User: The target is a DUF3224 domain-containing protein from Sphaerotilaceae.

Target sequence: MSQAPHAGTAAPQRCSGAFKVSIQAPQMMPSPDGGPPQARRSLEKQYEGGLQGRSLGEMLAAGHPQQGEAAYVALESFQGTLQGRAGGFALAHLGLMHAGRQDLRIALVPGSGTGALQGITGELTLRIEGGVHHYELVYTLPAAVDATPH

Starting minibinder: MRFLYESARALYEAARNGEEVTEEEIARFDNQLQFLYNFAALPEKTLVALDYYFRRGVRGLARGDRERAVFYFRRLYRLARRVYREAEREARR

Predicted starting complex, target first:
Amino acid sequence: MSQAPHAGTAAPQRCSGAFKVSIQAPQMMPSPDGGPPQARRSLEKQYEGGLQGRSLGEMLAAGHPQQGEAAYVALESFQGTLQGRAGGFALAHLGLMHAGRQDLRIALVPGSGTGALQGITGELTLRIEGGVHHYELVYTLPAAVDATPH
Amino acid sequence: MRFLYESARALYEAARNGEEVTEEEIARFDNQLQFLYNFAALPEKTLVALDYYFRRGVRGLARGDRERAVFYFRRLYRLARRVYREAEREARR
């Protein structure tokens, strides 16, 4: 019964872990005369912990990161498991830096979930310490997908 | 790189002078370091060294060990200054 009052309402879940990342050298992108330069960098991640699997993505960047004035956007496509559930999803990044202060948001792309992860939504946060890239994913899966209440 | 050098200097001078190193100052440097990691804006070995000195200095503060905090924040400051000076030389080419 798709009309159940709590269908699609599930409590947020959390997982954490680490990843290794490889980022290719920047490739300059076309820009109009007088426009600021921008670059593309391919990336690959190997996730461990609550996420286990691999992602491939592209990062687009502009500005002067060594001067503290820059931005990047990225998309990455993940395939693997989330706490044992097999599937995939995409993540979208927006990172802004102004006056040396960063604001970064990473979200699950709505509608991008596959396999056991269909309907996933949420956000991912990063924290790098000692050269280790830590993450936390806060996510929701539709209750009707994974639940059989009786 | 001036933002990183200035932020590192602030941590070092506050600790050296016996002043309170504020949570805002700690958070500022931490945020700057996260940014530089995310952009791969410096060689990884340099980022790891900055991170190491920063975290050791903060740990010293948390333990009430000002001498250790000053020791590591001095190293942080000197490394950040070197990175800044190298960036200035590259900009003149």

Advisor: All the structures and binding outcomes here come from computer models of the complex, not from measurements.

User: The first step is Y37R/V48A, with the starting binder as the reference. Y37, on its second helix, packs against target I128 and G131 and hydrogen-bonds to the G131 backbone. V48, on its third helix, grazes target G130 and G131. What is the expected affinity change?

Advisor: A large decrease. The variant has no reliable modelled pose, so its contacts are unknown. Replacing an aromatic ring with a flexible, charged chain may spoil the packing on target I128, though V48A could also contribute.

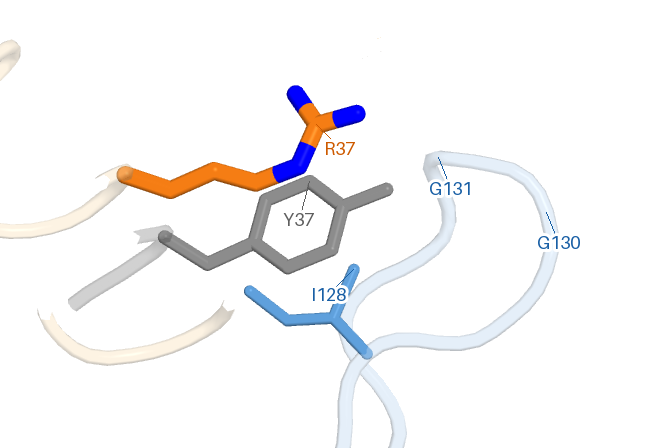
Y37R beside target I128, G130 and G131, with the old side chain gray, the new one orange and target residues blue. In every panel, a dashed line is a polar contact in that particular model; the discussion ignores those that don't recur across predictions.

User: In the binder's second helix, N31 and Q34 lie against target Q102 and I128 respectively, each hydrogen-bonding to its partner's backbone. Characterise the predicted effect of N31T/Q34Y.

Advisor: Very unfavourable, with no dependable pose. Short threonine and bulky tyrosine may be unable to reproduce the amides' bonds to the target backbone, but their effects cannot be separated.

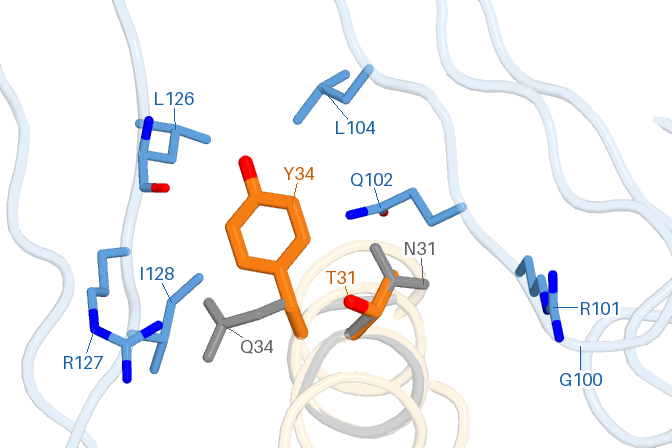
N31T/Q34Y laid onto the reference pose, near target R101, Q102, R127 and I128.

User: Binder A40, in the loop after the second helix, brushes target I23 and R41. Binder D51, in the third helix, packs on target E129 and hydrogen-bonds to the G130 backbone. Is A40M/D51K predicted to weaken binding?

Advisor: Yes, greatly, and no convincing complex emerges. Lysine might seem suited to a nearby glutamate, but it cannot accept a hydrogen bond as aspartate does. Methionine could also crowd the loop.

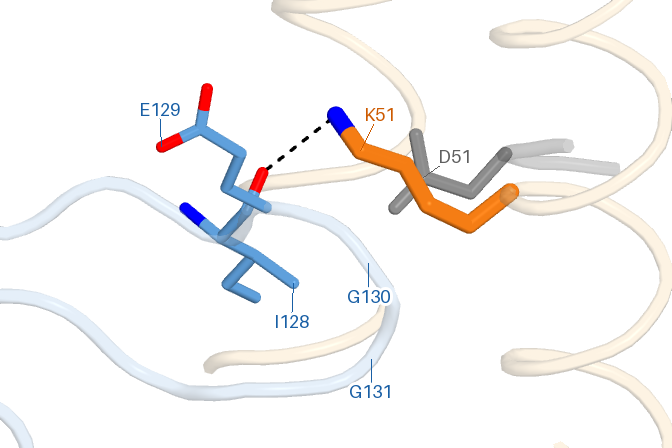
D51K with target I128, E129, G130 and G131.

User: The backbone of binder A41, in that same loop, hydrogen-bonds to target Q66. Determine whether A41K is expected to retain, exceed or fall short of the reference's binding.

Advisor: It falls far short in the prediction, which leaves its placement uncertain. This is a lone substitution, so a long, charged side chain appears to fit poorly beside target P65 and Q66.

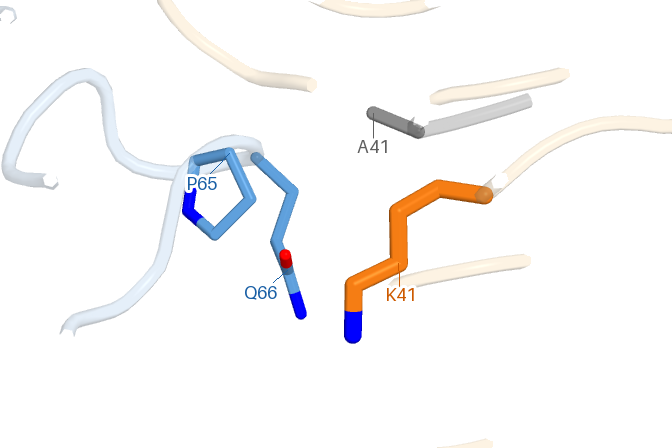
A41K next to target P65 and Q66.

User: Binder N31 contacts target Q102 and bonds to its backbone, while binder V48 only skims target G130 and G131. How is affinity expected to change with N31D/V48N?

Advisor: It is expected to increase, and this variant becomes the reference. D31 keeps the bond to Q102 and adds packing and a salt bridge with target R101. N48 just grazes target G131. Binder R28 gains a bond to the target's A99 backbone, while binder Y37 loses hold of G131. An acid with asparagine's shape plausibly preserves the fit while exploiting R101's positive charge, although neither substitution is tested alone.

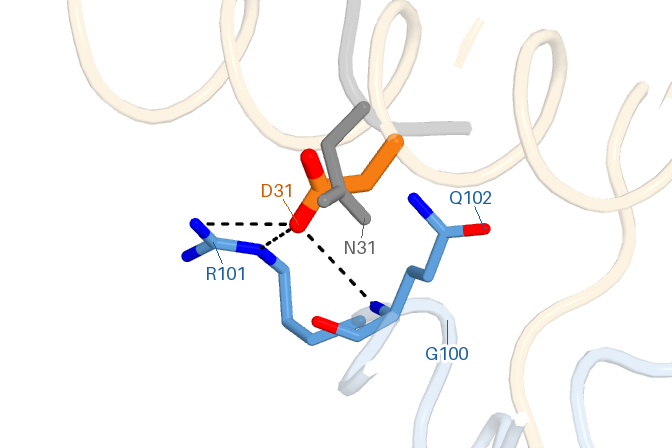
N31D with target G100, R101 and Q102.

User: Binder Q34 rests on target I128 and hydrogen-bonds to its backbone. How would you characterise the modelled effect of Q34M?

Advisor: Predicted binding suffers badly. M34 packs on target L126, R127 and I128, but the backbone bond is gone. The salt bridge from binder D30 to target R127 also disappears, as do hydrogen bonds from binder N38 and E44 to target Q102 and H133. Wider nonpolar contact apparently cannot replace a well-placed amide.

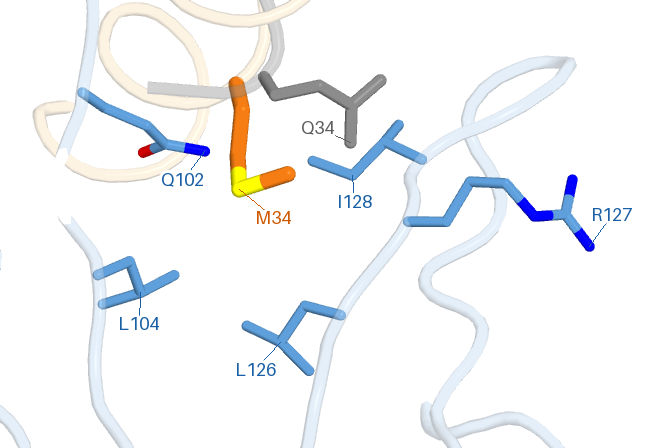
Q34M among target Q102, L104, L126, R127 and I128.

User: Binder D30, in the second helix, forms a salt bridge with target R127, and binder N48 lightly touches target G131. Does D30H/N48R weaken binding in the model?

Advisor: Yes, predicted binding drops sharply. H30 packs on target R127 and I128 and bonds to the I128 backbone, but the salt bridge is lost. R48 finds no lasting partner. Removing an acid and adding a base near the target's arginines may be costly, with the share of each unknown.

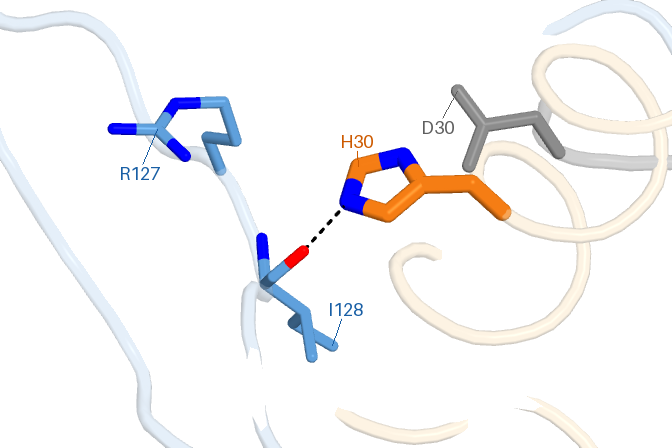
D30H beside target R127 and I128.

User: Binder F39, at the end of the second helix, packs on target A61, P65, A70, A71 and Y72. Should F39E retain, exceed or fall short of the reference's predicted binding?

Advisor: It is predicted to exceed it and becomes the reference, keeping N31D/V48N. E39 packs only on target Y72, and its backbone hydrogen-bonds to target R41. At the binder's N-terminus, M1 and R2 gain backbone bonds to target E69 and G68, while binder N38 loses its bond to target Q102. Local packing does not explain the gain. The binder may settle differently without the ring, or the acid may suit the nearby target R41, though no salt bridge appears.

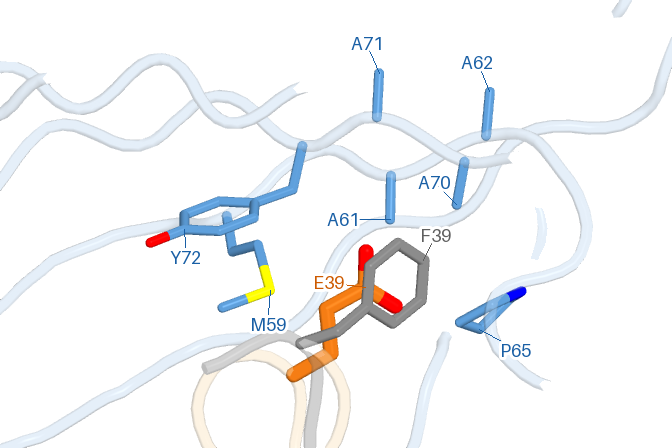
F39E with target M59, A61, P65, A70, A71 and Y72.

User: Binder A27, in the second helix, and A87, in the fourth, make only glancing contact with target R101 and Q66 respectively. What affinity change is expected for A27S/A87S?

Advisor: A decrease. S27 hydrogen-bonds to target R101 and S87 stays marginal, while binder M1 and R2 lose backbone bonds to target E69 and Q67. The new bond may not repay those losses, and serine also favours helices less than alanine does.

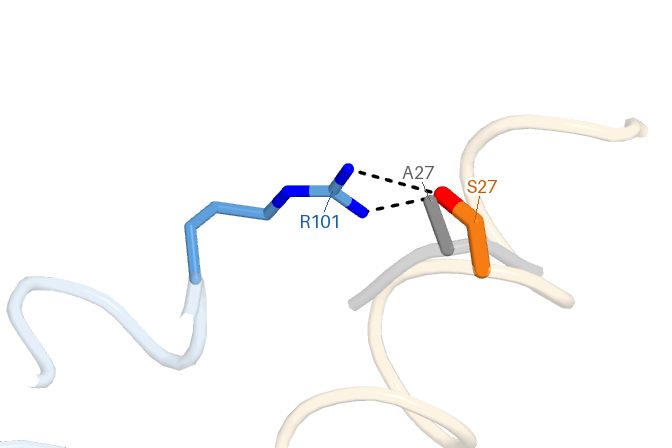
A27S next to target R101.

User: Binder A27 grazes target R101, and binder A41 now packs on target P65. Characterise the predicted effect of A27S/A41L.

Advisor: Strongly unfavourable. This time S27 hardly reaches R101, and L41 still sits on P65. The binder's N-terminus shifts toward target Q66, giving up bonds to Q67 and E69. Together with A41K, this suggests little room at binder position 41, although the serine may contribute.

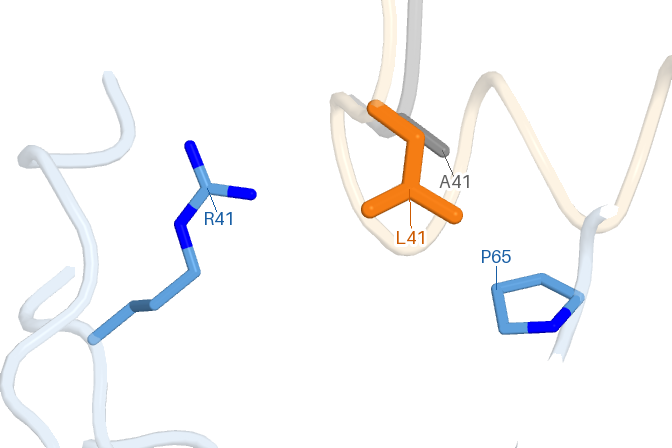
A41L with target R41 and P65.

User: Binder F35, in the second helix, nestles against target P65, A70, A71, Y72, G95, L96 and M97. Is F35M predicted to weaken binding?

Advisor: Yes, it is. M35 keeps most of those neighbours but loses P65 and L96, and the binder's N-terminal bonds to target Q67 and E69 go too. A broad, rigid ring probably fills this largely nonpolar site better than a flexible chain.

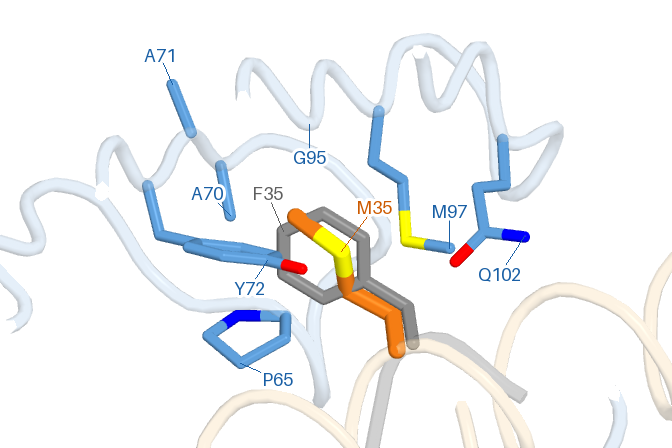
F35M among target P65, A70, A71, Y72, G95 and M97.

User: Binder N38 and E39 both pack on target Y72, and the E39 backbone bonds to target R41. Determine whether N38G/E39R is expected to retain, exceed or fall short of the reference's binding.

Advisor: It is expected to fall far short. G38 scarcely touches target M59 and Y72. R39 keeps the R41 bond, packs on target A61, P65 and Y72, and bonds to the backbones of A62 and A71. However, the binder's N-terminal bonds to target Q67, G68 and E69 vanish. Glycine may loosen the helix, or arginine may sit poorly near the positive R41.

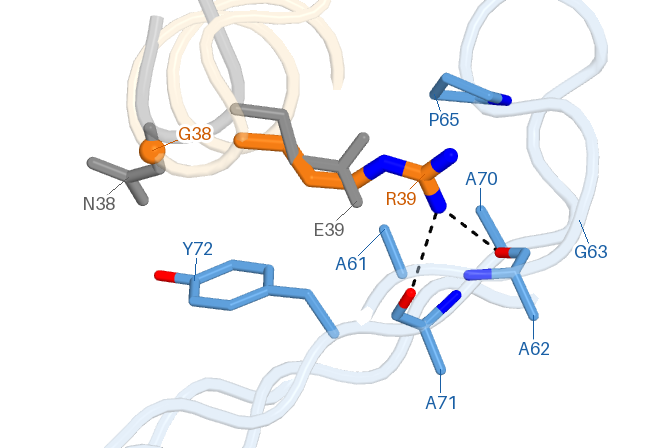
N38G/E39R near target A61, A62, P65, A70, A71 and Y72.

User: Binder D31 forms a salt bridge with target R101 and bonds to the Q102 backbone, while binder Y37 leans on target I128. What is the expected affinity change for D31N/Y37A?

Advisor: A steep decrease. N31 loses both interactions and merely skims target M97, G100 and Q102. A37 still touches I128, but the binder's N-terminal bonds to target Q67, G68 and E69 are lost. This fits a role for the negative charge, though removing the tyrosine ring could matter as well.

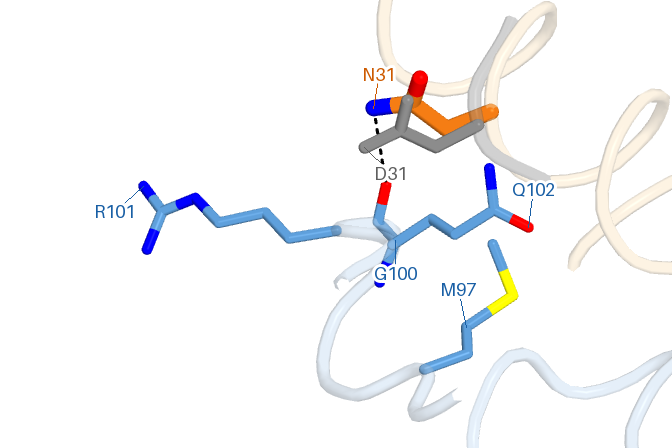
D31N with target M97, G100, R101 and Q102.

User: In the reference, binder D31 engages target R101 and Q102, and binder N48 brushes target G131. What effect is D31V/N48Q predicted to have?

Advisor: Modelled binding suffers severely, and no trustworthy pose remains. Valine's side chain can form neither a salt bridge nor a hydrogen bond, making it a likelier cause than the conservative change at peripheral position 48.

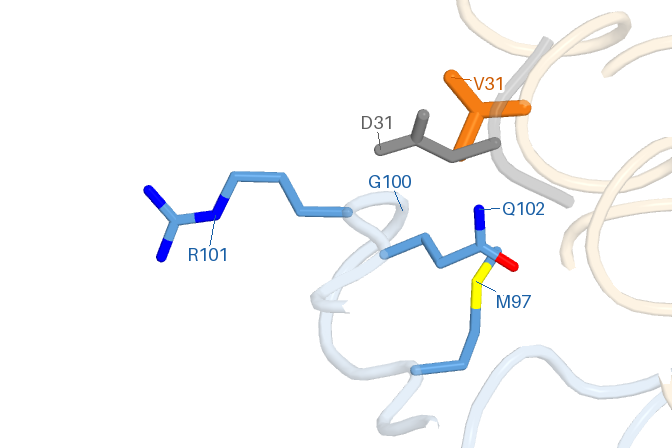
D31V near target M97, G100, R101 and Q102.

User: Binder D31 pairs with target R101 and the Q102 backbone, and binder Q34 bonds to the target's I128 backbone. Does the prediction say D31T/Q34L weakens binding?

Advisor: Yes, by a wide margin, with no settled pose to inspect. Threonine lacks the charge and leucine lacks the amide, so both polar anchors are probably compromised.

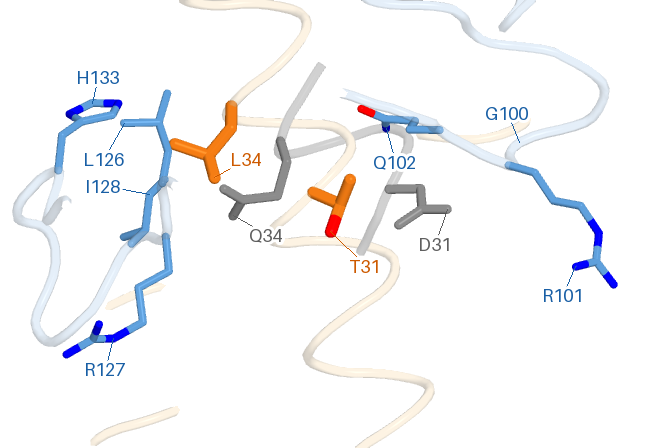
D31T/Q34L with target R101, Q102, L126, R127 and I128.

User: Which design is best overall, and what does this target want from a binder?

Advisor: The best carries N31D/F39E/V48N. It has a confidently modelled interface and is predicted to bind far better than the start.

Final minibinder: MRFLYESARALYEAARNGEEVTEEEIARFDDQLQFLYNEAALPEKTLNALDYYFRRGVRGLARGDRERAVFYFRRLYRLARRVYREAEREARR

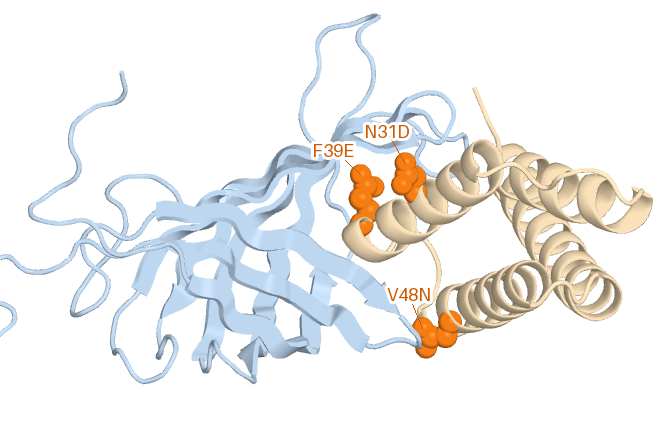
The whole final complex, with the target pale blue, the binder pale orange and the side chains that differ from the start as orange spheres.

The predictions favour an interface carried by the binder's second helix. They prefer phenylalanine at binder position 35, against the target patch around A70, Y72 and M97, and glutamine at 34, bonding to the target's I128 backbone. Glutamate is preferred to phenylalanine at 39, and alanine to lysine at 41. Single substitutions support each of these choices.

Paired substitutions give less direct support for aspartates at binder positions 30 and 31, facing target R127 and R101, and for keeping binder Y37, N38 and D51. The best design also has backbone bonds from its N-terminus to target Q67, G68 and E69, which several variants with weaker predicted binding disrupt. Position 48 is peripheral, and its role is unresolved.

The predictions argue against trading the polar anchors at binder positions 31 and 34 for hydrophobic side chains, adding bulk at 41, or replacing the binder's interface acids with basic residues. Extra contacts from one side chain are a poor guide when bonds elsewhere are lost.